# Reshaping a nanobody against a Vibrio helix-turn-helix protein

An aspartate on one of the target's helices lay at the center of this binding site, its carboxylate met by an arginine and by tyrosines of the starting nanobody. The target was an HTH psq-type domain-containing protein from Vibrio, and the sequence used may represent just one domain of it.

Target sequence: MLQKRTSGRPASDDKTIFAVYDQAKTYTNVSVAKQNGISLSTVSRFKRIVKNDPDRFQEYMTKEEYAVLKYKKDIKGK

Starting nanobody (VHH): QVQLVESGGGLVQAGGSLRLSCAASESIDSFGYMGWFRQAPGPEREFVATIRMKGGIEYYRNSVKGRFTISRDNAKNTVYLQMNNMKPEDTAVYYCAAIPPGLTRSPSNVAYWGQGTQVTVSS

The two are predicted to dock like this:
Amino acid sequence: MLQKRTSGRPASDDKTIFAVYDQAKTYTNVSVAKQNGISLSTVSRFKRIVKNDPDRFQEYMTKEEYAVLKYKKDIKGK
Amino acid sequence: QVQLVESGGGLVQAGGSLRLSCAASESIDSFGYMGWFRQAPGPEREFVATIRMKGGIEYYRNSVKGRFTISRDNAKNTVYLQMNNMKPEDTAVYYCAAIPPGLTRSPSNVAYWGQGTQVTVSS
């Protein structure tokens, strides 16, 4: 089943998106943007993507991290 | 009680290569991150490279990107740092570090440090 994303979009995009989210736990958004060669708005967007869809990034999360993000999404987002 | 044992340090000429190893006394999959920090003369250990055990994401200090590669061998409970095209500014004591799961990549969250291995790059 060749799932779309022949461009590597789903898997490589997801790894990159999660890496940015994960780096931002330690570094400022400005620093993360510089480290990755992307804009500040892209850093903010990638962080939001992970927080809004923890299921998509589950392979990069421990069970505990996933549960925390899933819980916060479910009660905060209404 | 986890023990981390570094090896592979030494003297190398600029442009040369070294490979560091860090053998852990238990499964490296039990940590959140493992990797390497270094300390040149000065007060702080600086981040060099880490690998996030879940998912294998690698992180590098900008000054080593493209020259250093972190990797792991789960069967040997070992993390490696391949250091290529070495420069005098890479001279430091290199420390293996392990951060427990659920914590961020900060030196203050390192639960286990190795004893350090000296790396010296001569011009």

All structures and all effects on binding were predicted by computer, and none was measured. Residues are numbered sequentially along each chain, without an antibody numbering scheme.

The aspartate was target D22. It accepted hydrogen bonds from binder Y33 in CDR1 and Y59 in CDR2, and formed a salt bridge with R52, also in CDR2. Binder I57 rested on the same target helix, while K54 lay along the target's stretch from E59 to M61. From CDR3, T104 and R105 reached target K25 and T26, and framework residues N62 and K65 met target Q35.

Each step changed the best design so far, called the parent sequence, and was judged against it.

## Step 1: R105->Y

Grafting R105->Y onto the starting sequence improved its predicted grip on the target. The arginine in CDR3 had bonded to target T26 only through its backbone. Tyrosine instead hydrogen-bonded to target Q23 and lay against both Q23 and Y27. Binder T104 gained a hydrogen bond to T26, while K54 lost touch with target E59. A ring with a polar tip probably suited this mixed aromatic and amide surface. The replacement was kept.

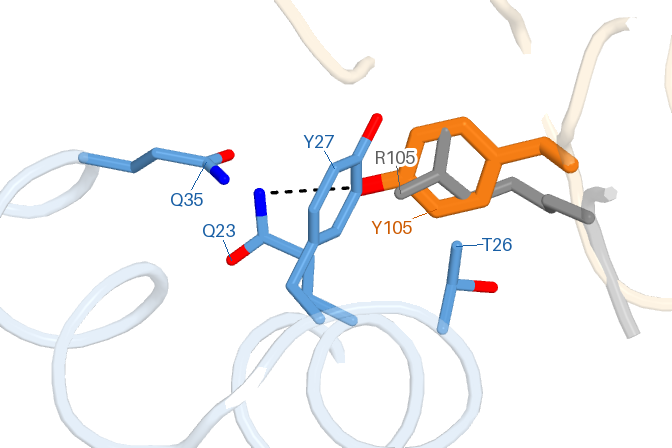
R105->Y beside target Q23, T26, Y27 and Q35, with the old side chain gray, the new one orange and target residues blue. Here and below, any dashes link polar atoms that lie close in one sampled model; some don't hold up in repeat predictions, and the text doesn't count them.

## Step 2: G55->Q

The model suggested that G55->Q left affinity lower than before. This CDR2 glycine had only grazed target K15, E59 and Y60. Glutamine settled against Y60, but neighboring binder K54 lost its contacts with Y60 and M61. In the framework, N62 gained contacts with target Q35 through G37, and K65 lost its bond to Q35. The added side chain may have displaced a useful neighbor, and glycine stayed.

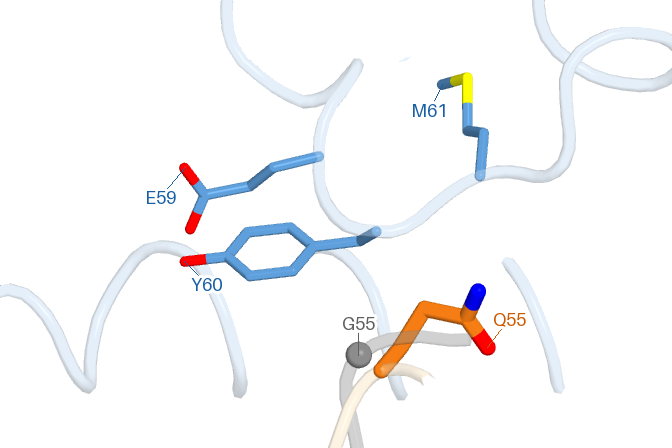
G55->Q with target E59, Y60 and M61.

## Step 3: Y59->F

With Y59->F, computed binding came out weaker than for the parent sequence. Phenylalanine still lay against target D22 and Q23 but, lacking a hydroxyl, could not hydrogen-bond to D22. Contact with A19 also went, as did the links from binder T104 to T26 and from Y105 to Q23. Since only the hydroxyl had been removed, its bond to the carboxylate was the likeliest source of the loss. Tyrosine was retained.

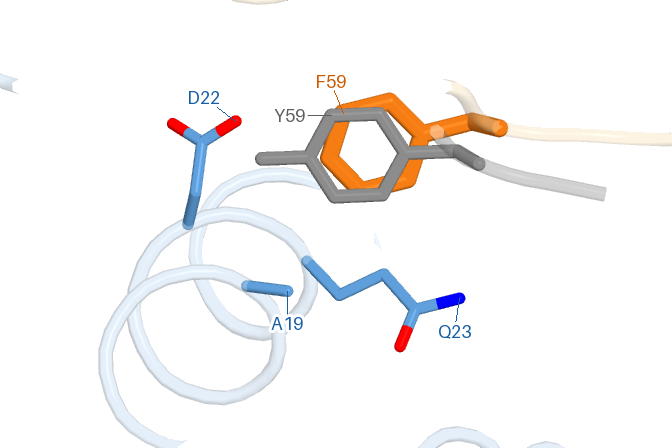
Y59->F with target A19, D22 and Q23.

## Step 4: S106->R

With S106->R, the binder was predicted to hold the target more avidly. The short CDR3 serine had scarcely reached target T26, whereas arginine hydrogen-bonded to the backbone of K25. Carbonyls near the end of a helix often lack partners, which may explain why a long donor suited this spot. The gain came even though binder T104 lost its bond to T26 and Y105 let go of Q23. R106 joined the parent sequence.

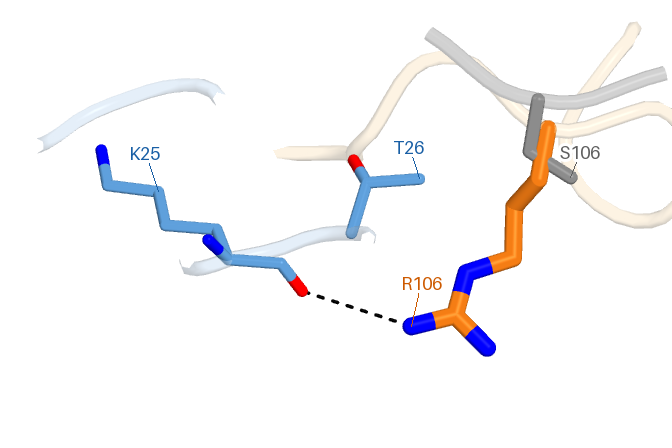
S106->R with target K25 and T26.

## Step 5: Y33->M

The Y33->M replacement severely compromised predicted affinity. Tyrosine had donated a hydrogen bond to target D22, which methionine merely brushed. Binder R52 also stopped nestling against D22, and R106 lost its bond to K25. T104 shifted from K25 to T26 and Y105 regained its bond to Q23, without rescuing the design. A carboxylate enclosed by an interface needs donors, and methionine's inability to act as one probably mattered most. The variant was dropped.

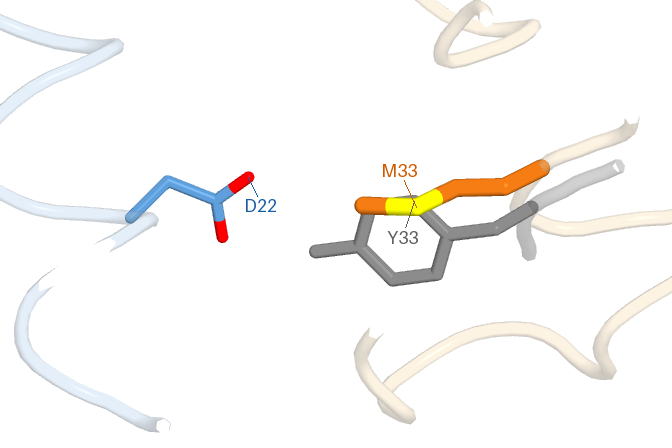
Y33->M with target D22.

## Step 6: K54->R

Grafting K54->R onto the parent sequence left its modelled grip about unchanged. Lysine had lain along target E59, Y60 and M61. Arginine did likewise and added hydrogen bonds to the backbone of E59 and M61. Such bonds at an exposed edge may do little more than replace bonds to water. Lysine remained in the parent sequence.

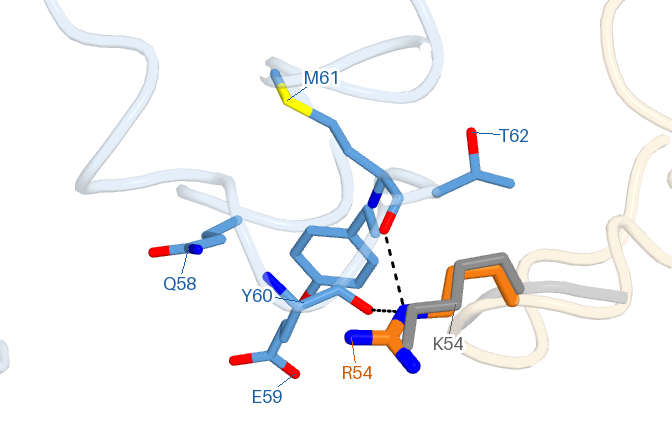
K54->R with target Q58 through T62.

## Step 7: T104->G

The model suggested that T104->G left affinity higher than before. Threonine had pressed against target K25, and glycine hardly touched either K25 or T26. The new contacts belonged to its CDR3 neighbors: Y105 now rested on T26 and bonded to it through its own backbone, and R106 hydrogen-bonded to the T26 backbone. Removing a branched side chain plausibly let the loop settle closer to the helix end. G104 was carried forward.

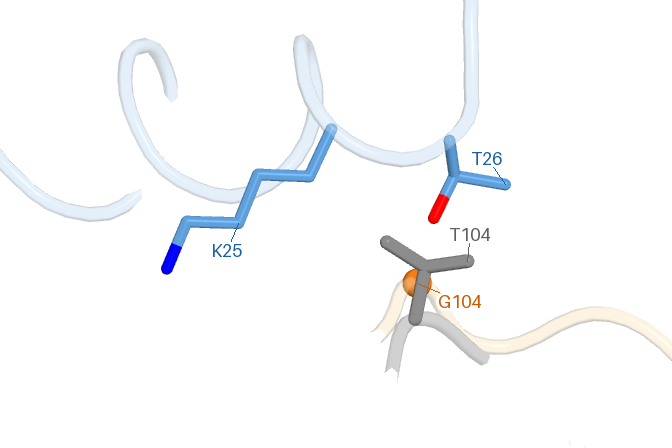
T104->G with target K25 and T26.

## Step 8: K54->R with G104 in place

With K54->R, predicted binding came out about equal to that of the updated parent sequence. Here lysine spanned target E59 through T62. Arginine covered Y60 through T62 and hydrogen-bonded to the M61 backbone, but gave up E59. Either long, basic side chain seemed to serve, and the parent sequence stood.

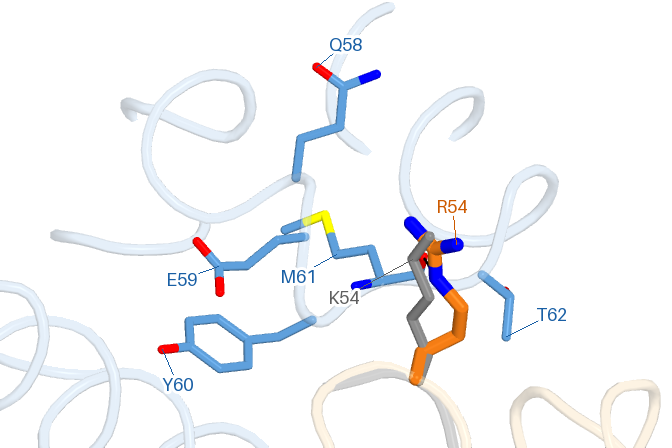
K54->R with target Q58 through T62.

## Step 9: I57->L

With I57->L, the binder was expected to bind far less avidly. Both isomers touched target K15, F18, A19 and Y60, so the contacts did not explain the result. Isoleucine branches nearer the backbone than leucine does, and that shape may have fitted this largely hydrophobic patch better or steadied CDR2. Isoleucine stayed.

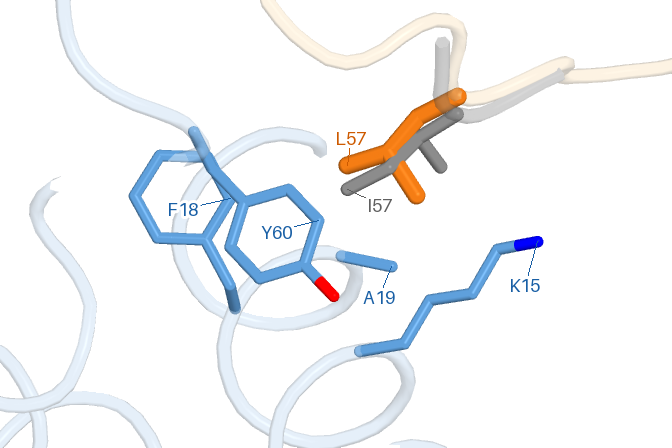
I57->L with target K15, F18, A19 and Y60.

## Step 10: R52->I

The R52->I replacement sharply reduced predicted affinity. Arginine had formed salt bridges with target D22 and E65, hydrogen-bonded to the Y60 backbone and leaned on F18 and D22, despite the like charge of K25 nearby. With isoleucine, the binder could not be placed reliably, so its contacts were unknown. A short hydrocarbon presumably could not link acidic groups on separate helices. The replacement was discarded.

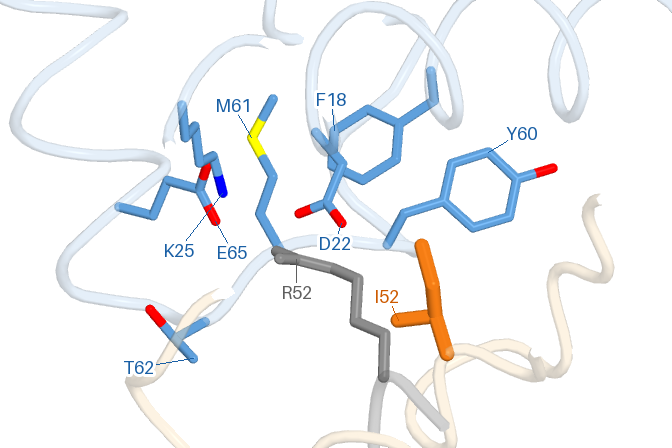
R52->I with target F18, D22, K25, Y60, M61, T62 and E65.

## Step 11: Y33->E and K54->L

Grafting Y33->E and K54->L onto the parent sequence greatly loosened its predicted grip. Y33 had touched and hydrogen-bonded to target D22, and K54 had run along E59 through T62. The variant yielded no trustworthy arrangement of the complex. Glutamate could have repelled D22, and like methionine it offered no donor, but leucine also removed reach and charge at position 54. The blame could not be divided, and neither was kept.

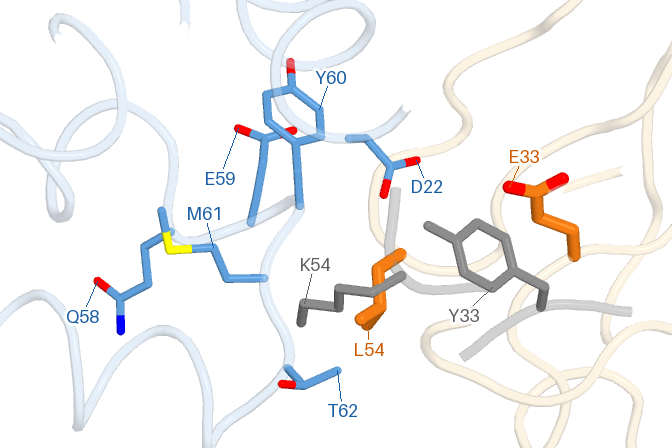
Y33->E and K54->L with target D22 and Q58 through T62.

## Step 12: G104->Q and R106->T

The model suggested that G104->Q with R106->T left affinity much lower than before. Glutamine made contacts that glycine had not, lying against target K25 and hydrogen-bonding to T26. Threonine, however, only skimmed T26, where arginine had bonded to the backbone of K25 and T26. Binder Y105 lost its hold on T26, while framework N62 picked up Q35. The result agreed with the earlier preferences for glycine at 104 and arginine at 106, without separating them. Both replacements were rejected.

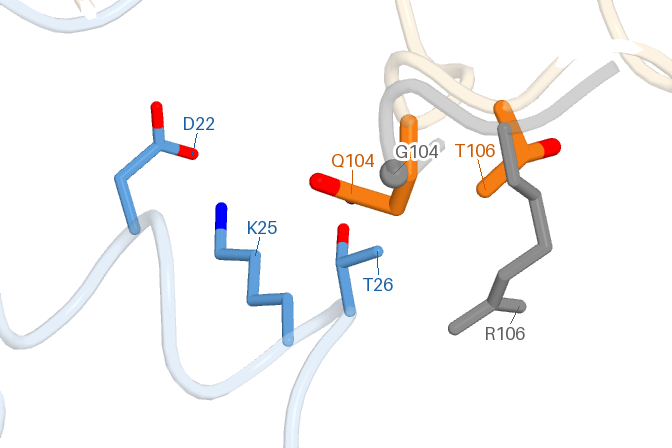
G104->Q and R106->T with target D22, K25 and T26.

## Step 13: R52->Y

With R52->Y, computed binding came out far weaker than for the parent sequence. The binder adopted a different pose, in which tyrosine hydrogen-bonded to target D22 and lay against D22 and Q23. Arginine's salt bridges and its links to F18 and Y60 were gone. Taken with the isoleucine result, this implied that the position needed arginine's charge and reach, which a neutral donor could not supply. R52 stayed.

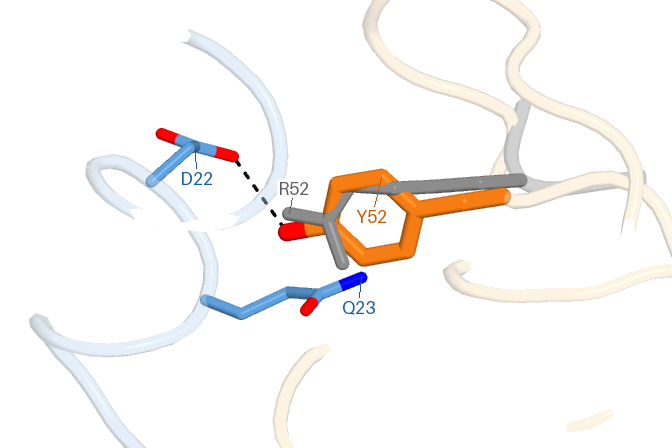
R52->Y with target D22 and Q23, the old binder laid onto the new pose.

## Step 14: P100->R and Y105->M

With P100->R and Y105->M, the binder was predicted to bind less avidly. Neither proline nor arginine at CDR3 position 100 touched the target consistently. Methionine at 105 preserved the backbone bond to target T26 but lost tyrosine's hydrogen bond to Q23 and its packing against T26 and Y27. Losing the ring was a plausible cause, although removing proline could also have loosened the loop. The parent sequence was unchanged.

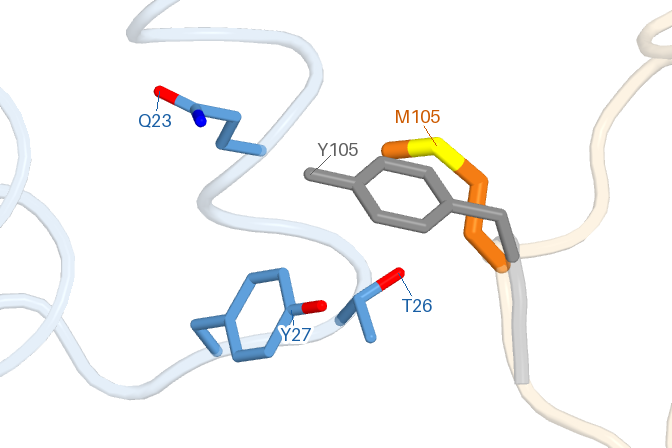
Y105->M with target Q23, T26 and Y27.

## Step 15: Y59->L

The Y59->L replacement badly compromised modelled affinity. Leucine still touched target A19 and Q23 but lost all contact with D22. Binder Y105 moved off T26 and formed new links to Q23, Y27 and Q35, evidently without making up the loss. Phenylalanine had at least stayed against D22 and had cost less, though in an earlier parent sequence, hinting that the ring helped as well as the hydroxyl. Leucine was not kept.

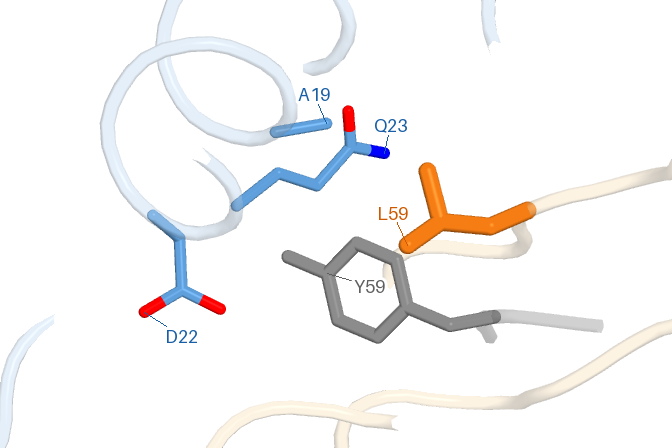
Y59->L with target A19, D22 and Q23.

## Step 16: Y59->W

Grafting Y59->W onto the parent sequence drastically loosened its predicted grip. Tryptophan left target A19 and D22, hydrogen-bonding to Q23 and lying against Q23, Y27 and Q35. Binder Y105 gained a backbone bond to Y27 but no longer rested on T26 or Y27. The larger ring apparently could not present its donor where tyrosine did. Every replacement tried at 59 had forfeited the hydrogen bond to D22, and tyrosine again remained.

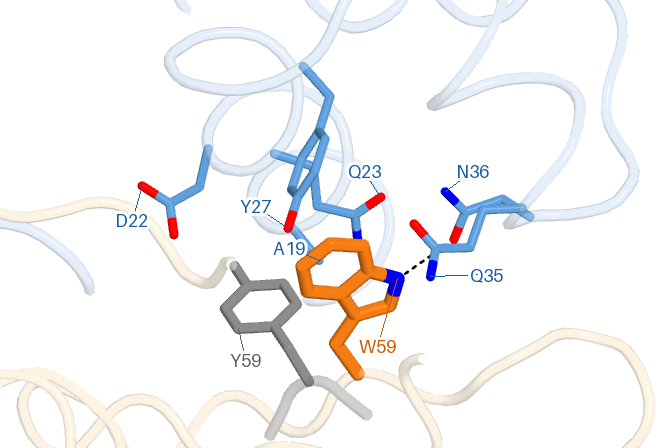
Y59->W with target A19, D22, Q23, Y27, Q35 and N36.

## Step 17: M53->L and K54->R

The model suggested that M53->L with K54->R left affinity higher than before. Position 53 in CDR2 made no lasting target contact as either residue. R54 behaved as in step 8, leaving target E59, covering Y60 through T62 and bonding to the M61 backbone. Binder P101 in CDR3 newly touched E65. Because K54->R alone had been neutral, leucine may have helped indirectly, perhaps by shaping the loop. It was never tried alone, however, so the gain belonged to the pair, and both were kept.

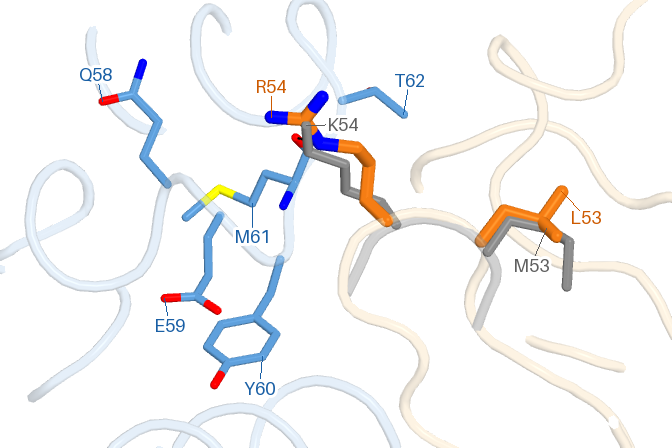
M53->L and K54->R with target Q58 through T62.

## Step 18: R54->K and Y105->M

With R54->K and Y105->M, predicted binding came out far weaker than for the parent sequence. Lysine regained target E59 but lost T62 and the bond to the M61 backbone. Methionine kept its backbone bond to T26 and touched Q23, but lacked tyrosine's packing against T26 and Y27. Binder I57 also lost A19. Y105->M had now appeared in two unfavorable pairs, making it a suspect, yet arginine at 54 might have mattered more beside L53. Neither replacement was adopted.

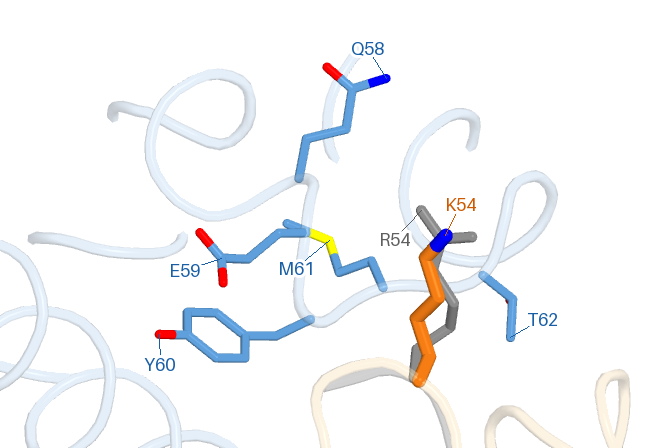
R54->K with target Q58 through T62.

## The final design

The best design was the one from step 17, carrying M53->L, K54->R, T104->G, R105->Y and S106->R. It was predicted to bind far better than the starting nanobody, and its interface was modelled with confidence.

Final sequence: QVQLVESGGGLVQAGGSLRLSCAASESIDSFGYMGWFRQAPGPEREFVATIRLRGGIEYYRNSVKGRFTISRDNAKNTVYLQMNNMKPEDTAVYYCAAIPPGLGYRPSNVAYWGQGTQVTVSS

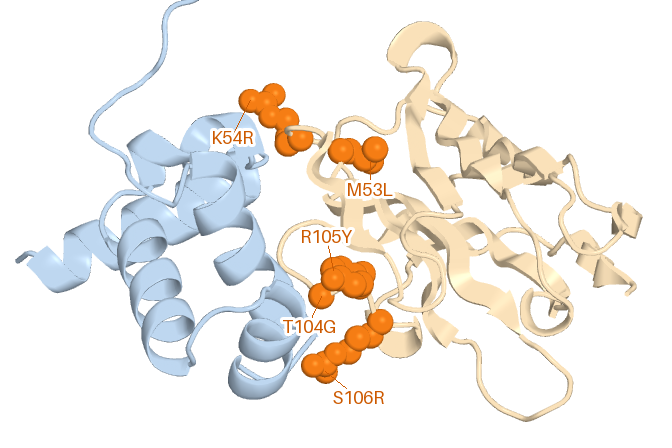
The whole final complex, with the target pale blue, the binder pale orange and side chains that differ from the start as orange spheres.

## What this target wanted from a binder

The predictions favored a conserved core around target D22: tyrosines at binder positions 33 and 59 donating hydrogen bonds, and arginine at 52 bridging D22 and E65. Beside that core, the hydrophobic patch around target A19 and Y60 preferred isoleucine to leucine at 57, and glycine did better than glutamine at 55. A long, basic residue at 54 suited the target stretch from Y60 to T62, with arginine showing an advantage only when introduced together with L53.

The predicted gains came mostly from CDR3, around target K25 through Y27. There the favored arrangement was glycine at 104 to make room, tyrosine at 105 against T26 and Y27, and arginine at 106 reaching the target backbone. The changes to avoid were those that took a donor or the positive charge away from D22, altered the branching at 57, or added bulk at 55 or 104 where neighbors seemed to need the space.